The target is a type II toxin-antitoxin system RelE/ParE family toxin from Algoriphagus.

Target sequence: MASEYDVTWTDFAEKQLDMIFDYYLLEAGHGIARKIVLNLIRKVEILKSFPETGQIEHLLPDEFRYLVEGNYKILYFIDSKSVVVIDVFDTRRNHTGIKRALE

Starting minibinder sequence: MKNKKKIKRLIKKLYKLFERVIKEAPDISKEYAEELKEEVEEAMKGDDEEALFILVELIRILKSQKYPEKNQ

This is the structural model for those sequences.
């Protein structure tokens, strides 16, 4: 009997997608913004069937992995039959949120 | 389906890792270490998903050994 993983997004990860959409909407228009965000979502949907496709994030516990799509990393964790996406961030930018605030 | 219990378990696991990482960071100033602890404690009083994000990001920064306070 085929069993798929349950894939969900945290509120923070959804906010990151909204910010990415808004950035490209202003920079390149609706069509490009939509395409970029849909590509990220479609990449994550692979995890329903192949949750271990992402690379292990060695700086974190073994549950954490990431996918790469374009210039973005998609950070997620696996717990039993659940996959939870926790962040989407631009690999060309530094680890900028909290680190900037602390500097 | 909200994953609340899973997230809370991960926050506890990440907090233990954070405590170990900050203790093992020999080049971190006491002032910066205290600032990081305050950030974590404030985050843990609030939204669980935000606390998870802050802990993940701080652990990644500390283990990469790129500290903003660099005294040479």
């Amino acid at each position: 009997m085929a069993s798929e993983y349950d894939v969900t997004w945290t509120d923070f990860a959804e906010k990151q997608l909204d910010m990415i959409f808004d950035y490209y909407l202003l920079e390149a228009g609706h069509g490009i913004a939509r395409k970029i965000v849909l590509n990220l979502i479609r990449k994550v949907e692979i995890l329903k069937s192949f949750p271990e496709t992402g690379q292990i994030e060695h700086l974190l516990p073994d549950e954490f992995r990431y996918l790469v799509e374009g210039n973005y990393k998609i950070l997620y964790f696996i717990d039993s039959k659940s996959v939870v996406v926790i962040d989407v961030f631009d690999t060309r930018r530094n680890h900028t949120g909290i680190k900037r605030a602390l500097e | 389906m909200k994953n609340k219990k899973k997230i809370k378990r991960l926050i506890k696991k990440l907090y233990k890792l954070f405590e170990r990482v900050i203790k093992e960071a020999p080049d971190i100033s006491k002032e910066y270490a205290e600032e990081l602890k305050e950030e974590v404690e404030e985050a843990m009083k609030g939204d669980d998903e935000e606390a998870l994000f802050i802990l993940v990001e701080l652990i990644r920064i500390l283990k990469s050994q790129k500290y903003p306070e660099k005294n040479q």

All structures and binding outcomes here are computer predictions, not measurements.

The first variant puts histidine in place of the binder's Asn3 and threonine in place of its Val56, and predicted binding is essentially unchanged. In the N-terminal loop, Asn3 hydrogen-bonds to the target's Thr8 and touches its Val84, whereas His3 rests on target Phe77. In helix 3, Thr56 keeps valine's contact with target Leu60 but trades Phe64 for Leu75 and Ile86 as the binder shifts position. The starting design remains the current lead.

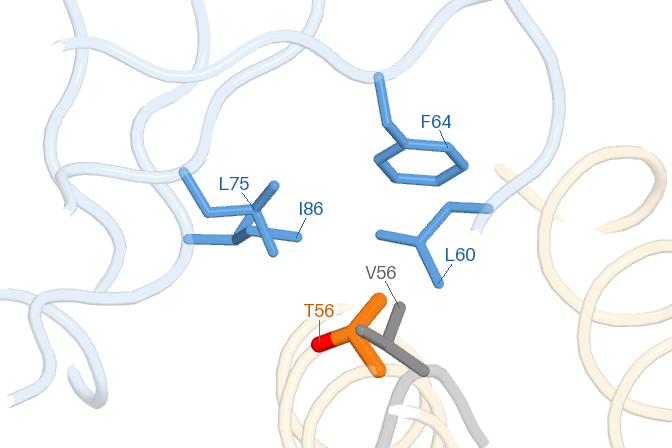
Threonine (orange) in place of Val56 (gray), with target Leu60, Phe64, Leu75 and Ile86 in blue. Throughout, dashed lines are the polar contacts of just the one model drawn; the discussion ignores those that don't recur across predictions.

Serine in place of Glu49 and threonine in place of Ile54, both in helix 3, give a predicted loss. In the current lead, Glu49 lies against the target's Thr10 and Asp11, and Ile54 only grazes its Ile98. The variant cannot be placed reliably on the target, so there are no new contacts to explain the result.

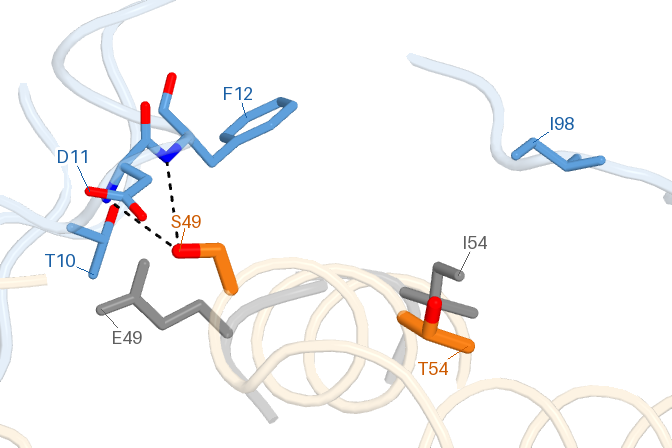
Serine in place of Glu49 and threonine in place of Ile54, with target Thr10, Asp11, Phe12 and Ile98.

Serine in place of Glu49, made alone, leaves the prediction level. Serine keeps the contact with target Thr10, hydrogen-bonds to the backbone of Phe12 instead of Asp11, and removes a negative charge beside that aspartate. Any benefit may be offset by contacts lost elsewhere, including that of binder Arg60 with target Phe89. The previous loss therefore appears to involve Thr54.

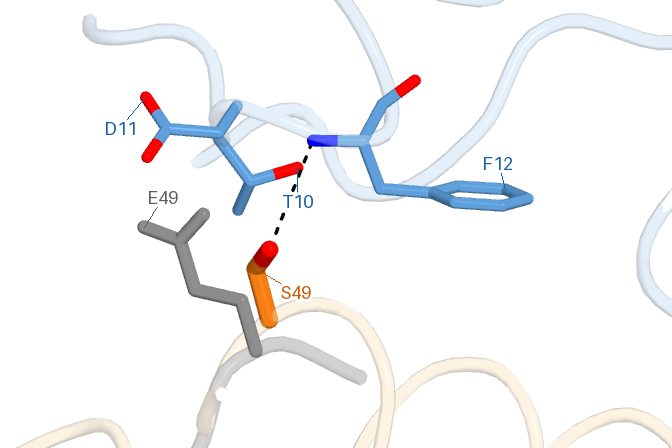
Serine in place of Glu49, with target Thr10, Asp11 and Phe12.

Valine in place of Glu49 produces a large predicted gain. Glutamate hydrogen-bonds to the backbone of target Asp11 but brings two negative charges close together; valine gives up that bond and sits against the target's Thr10 and Phe12. Since serine also removes the charge without a gain, the likely advantage is a nonpolar side chain beside the aromatic ring. This variant becomes the current lead.

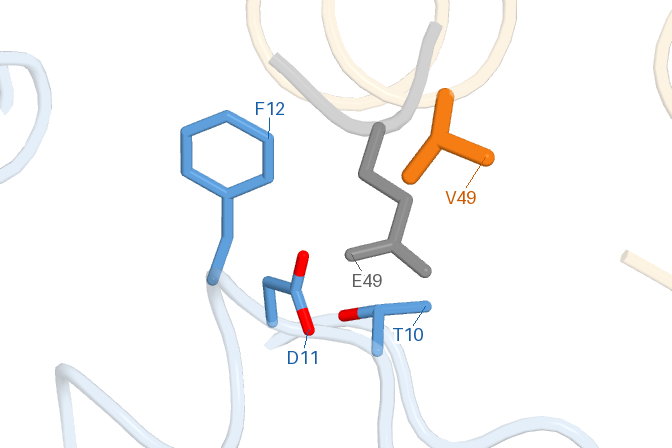
Valine in place of Glu49, with target Thr10, Asp11 and Phe12.

With lysine in place of Glu50 and arginine in place of Lys63, both in helix 3, there is a further predicted gain. Glu50 touches target Phe12, while Lys50 has no consistent partner in this structure. Arg63 does what lysine did, lying against target Leu59 and hydrogen-bonding to its backbone. Binder Glu39 also comes to touch target Leu102, but the contacts offer no clear explanation. Both changes are carried forward.

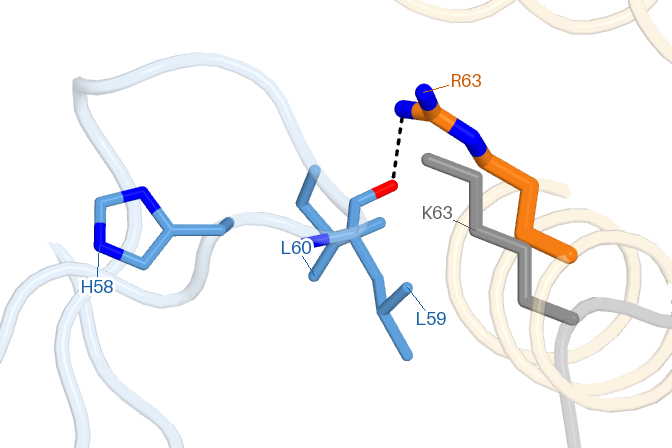
Arginine in place of Lys63, with target His58, Leu59 and Leu60.

Tyrosine in place of Glu57, together with asparagine in place of Ile61, causes a large predicted loss. Tyr57 removes a negative charge near target Asp87 and meets Ala101. One turn along helix 3, Asn61 touches target His95 instead of Ile98. Losing the hydrophobic pairing of two isoleucines may outweigh any relief of repulsion, although the effects of the two changes cannot be separated.

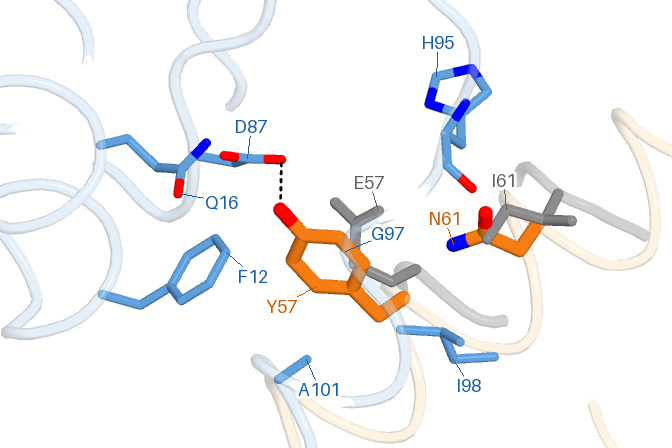
Tyrosine in place of Glu57 and asparagine in place of Ile61, with target Asp87, His95, Ile98 and Ala101.

Lysine in place of Glu35 and lysine in place of Arg63 make no appreciable difference to predicted binding, and neither is kept. Position 35, in helix 2, has no stable target contact before or after, and Lys63 holds target Leu59 just as arginine does. This tolerated reversal hints that the earlier gain owes more to Lys50 than to Arg63, unless Lys35 compensates here.

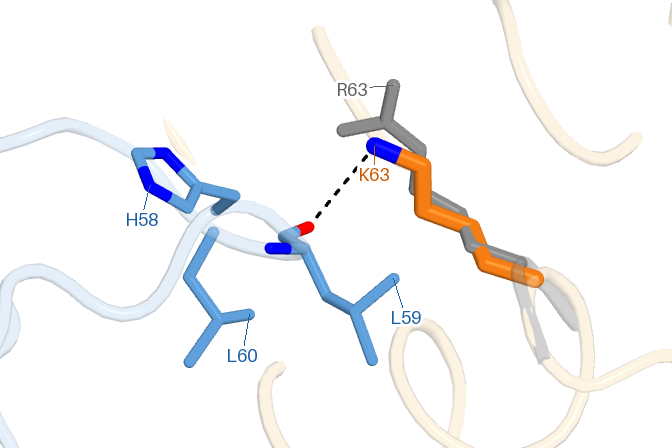
Lysine in place of Arg63, with target His58, Leu59 and Leu60.

A variant with arginine in place of Lys6 and leucine in place of Ile54 shows a large predicted loss. Lys6, in helix 1, lies across Phe77 and Asp79 on a target strand; arginine forms a salt bridge with the aspartate but leaves the ring. Leu54 adds target Ala101 to the existing contact with Leu102. Meanwhile, binder Asn3 loses its hydrogen bond to target Asp79, and binder Phe53 parts from target Asp87. The new contacts may come at the expense of the surrounding fit.

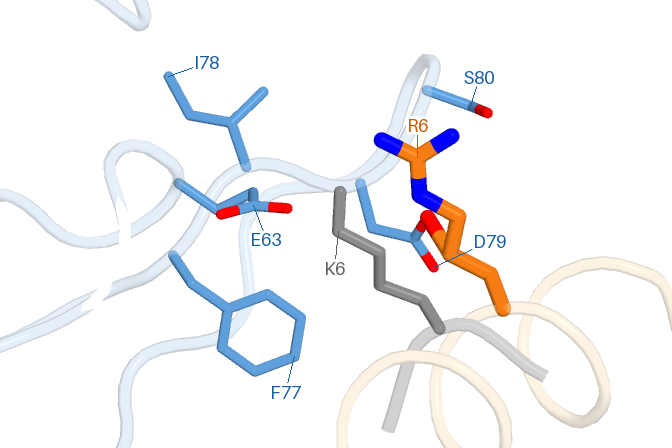
Arginine in place of Lys6, with target Glu63, Phe77 and Asp79.

Lysine in place of Glu39 and tyrosine in place of Ile61 also bring a large predicted loss. Lys39, in helix 2, stays against target Leu102 and adds a hydrogen bond to its backbone, while Tyr61 reaches target His95 as well as Ile98. These local additions do not explain the outcome. The cost may lie farther away, where binder Lys2 loses a salt bridge with target Asp6 and binder Ile7 leaves target Phe77.

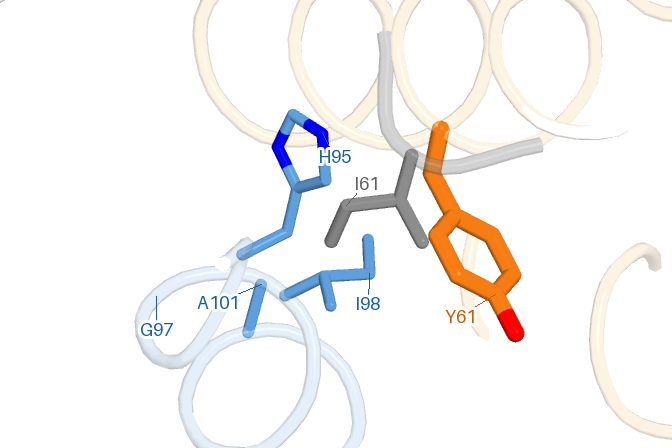
Tyrosine in place of Ile61, with target His95, Ile98 and Ala101.

Glutamate in place of Ile28 is predicted to be neutral. Neither side chain at this binder loop position makes a lasting contact with the target, which probably explains why a switch from hydrophobic to charged matters so little. The current lead stands.

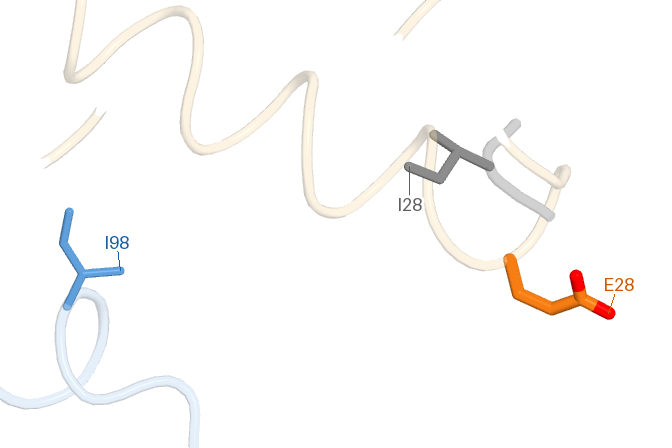
Glutamate in place of Ile28, with target Ile98.

Combining glutamate in place of Lys4 with arginine in place of Lys6 leads to a large predicted loss. Position 4, in helix 1, has no regular target partner in either form. Arg6 makes a salt bridge with target Asp79 and a hydrogen bond to Ser82, but both it and binder Ile7 come away from target Phe77. As in the earlier arginine variant, added polar bonds may be a poor exchange for covering that ring, though Glu4 could contribute.

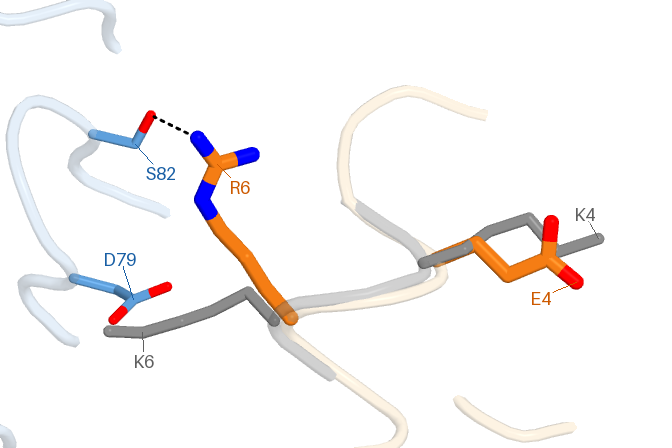
Arginine in place of Lys6 and glutamate in place of Lys4, with target Asp79 and Ser82 and the old binder overlaid on the new pose.

Threonine in place of Val56 and arginine in place of Glu57 yield a predicted gain. Threonine, similar in shape to valine, keeps the contacts with target Leu60, Phe64 and Ile86. Where Glu57 sets a like charge beside target Asp87, Arg57 forms a salt bridge. It also touches the target's Leu102 and hydrogen-bonds to its Gln16 and to the backbone of its Ala101 and Glu103. In helix 2, binder Tyr32 and Leu36 now engage target Lys99. The charge reversal is a plausible source of the gain, but it is not isolated here, and both changes enter the current lead.

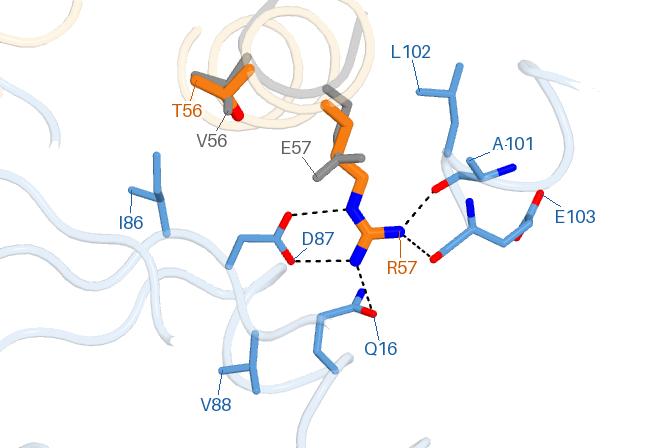
Arginine in place of Glu57 and threonine in place of Val56, with target Gln16, Ile86, Asp87, Ala101, Leu102 and Glu103.

For arginine in place of Lys6 with proline in place of Tyr32, the result is a predicted loss. Arg6 exchanges the contacts with target Phe77 and Asp79 for a hydrogen bond to the backbone of Ile78. Pro32 gives up tyrosine's packing against target Ile98 and Lys99 and its bond to the Lys99 backbone, and proline may also distort helix 2. Either change could be responsible.

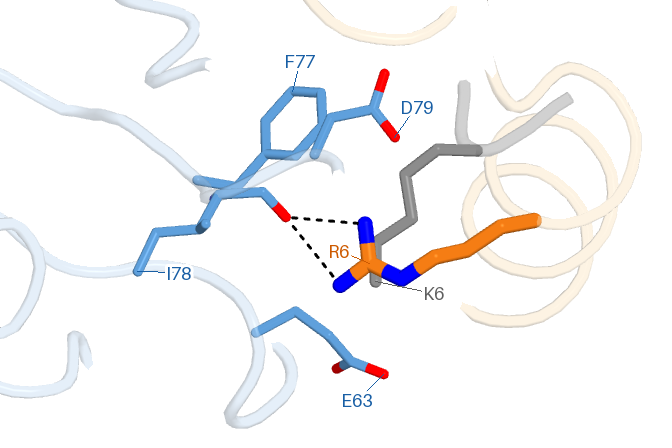
Arginine in place of Lys6, with target Phe77, Ile78 and Asp79.

Glutamate in place of Ser64 leaves predicted binding about where it was. In the loop after helix 3, serine has no settled target contact, while the longer glutamate reaches target Leu59. A charged side chain against a leucine already held by binder Arg63 presumably adds little, and the change is not retained.

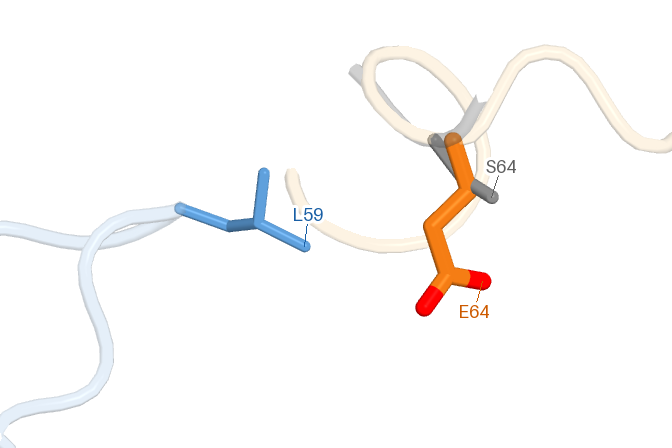
Glutamate in place of Ser64, with target Leu59.

Tyrosine in place of Leu52 and leucine in place of Ile61, both in helix 3, result in a large predicted loss. Leu52 sits against target Phe64 and Ile86; the larger tyrosine keeps Phe64 but trades Ile86 for Phe77. Binder Lys6 loses that same ring, and binder Asn3 lets go of target Asp79 and Val84, suggesting that tyrosine crowds the binder's N-terminal region. Leu61 may share the cost, since it only brushes target Ala101, against which isoleucine packs.

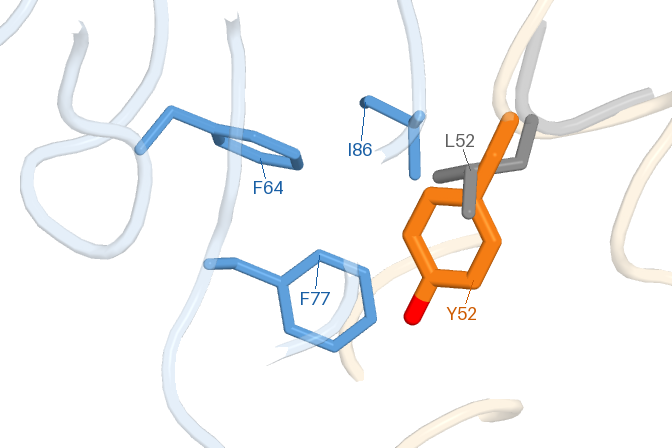
Tyrosine in place of Leu52, with target Phe64, Phe77 and Ile86.

Isoleucine in place of Arg57 gives a large predicted loss. The short nonpolar side chain scarcely reaches target Asp87 and can make neither the salt bridge nor arginine's hydrogen bonds. Binder Tyr32 also disengages from target Ile98 and Lys99. This single change shows that Arg57 matters to the modelled interface, probably both through its own bonds and by steadying the target's C-terminal helix against the binder.

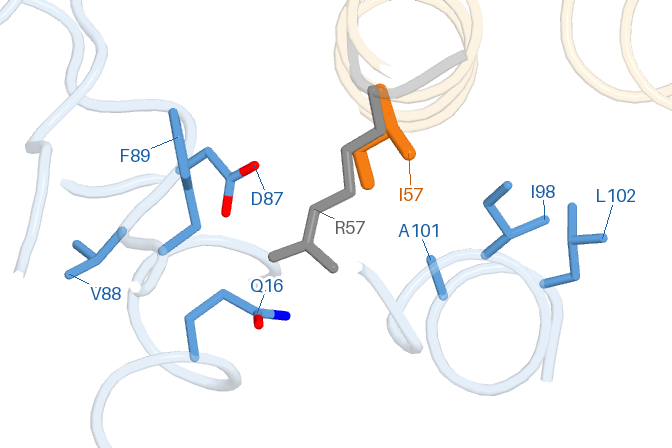
Isoleucine in place of Arg57, with target Gln16, Asp87, Ala101 and Leu102.

When isoleucine in place of Asn3 accompanies tyrosine in place of Arg57, a predicted loss follows. Ile3 still touches target Val84 but loses the hydrogen bond to Asp79. Tyr57 rests on target Ile98 without any of arginine's polar bonds, and binder Tyr32 and Leu36 release target Lys99. Binder Arg60 takes up a salt bridge with target Asp87, which apparently does not make up the difference.

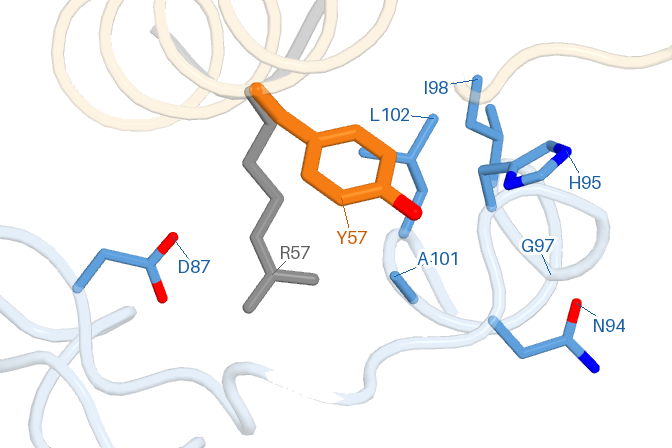
Tyrosine in place of Arg57, with target Asp87, Ile98, Ala101 and Leu102.

The best design overall has valine in place of Glu49, lysine in place of Glu50, threonine in place of Val56, arginine in place of Glu57 and arginine in place of Lys63. It shows a large predicted gain over the starting design, and its interface is modelled with confidence.

Final sequence: MKNKKKIKRLIKKLYKLFERVIKEAPDISKEYAEELKEEVEEAMKGDDVKALFILTRLIRILRSQKYPEKNQ

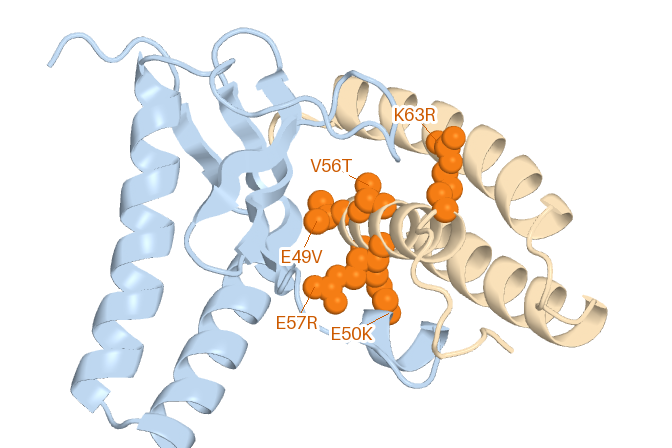
The final complex, with the target in pale blue, the binder in pale orange and the side chains that differ from the start as orange spheres.

Against this target, the predictions favor a binder that covers exposed hydrophobic residues and keeps negative charge away from the target's Asp11 and Asp87. The clearest preferences are a small nonpolar side chain at binder position 49, against target Thr10 and Phe12, and arginine at position 57, linking target Asp87, Gln16 and the C-terminal backbone. Serine brings no benefit at the first site, and isoleucine is costly at the second.

The modelled interface also rests on binder Ile7, Leu10, Leu14 and Leu17 over the target patch formed by Pro61, Phe64 and Phe77. From helix 3, Leu52, Phe53 and a compact threonine or valine at position 56 cover target Phe12, Leu60, Phe64 and Ile86. Binder Tyr32 and Leu36 hold target Ile98 and Lys99, and either lysine or arginine at position 63 serves target Leu59. Lysine may suit position 50 better than glutamate.

The predictions disfavor variants that replace binder Lys6 with arginine, alter Ile54 or Ile61, enlarge Leu52 to tyrosine or put proline at position 32, although each of these changes appears only alongside another. Several such variants add local contacts while weakening the hold of helix 1 on target Phe77, so a new contact looks most useful when the existing packing survives it.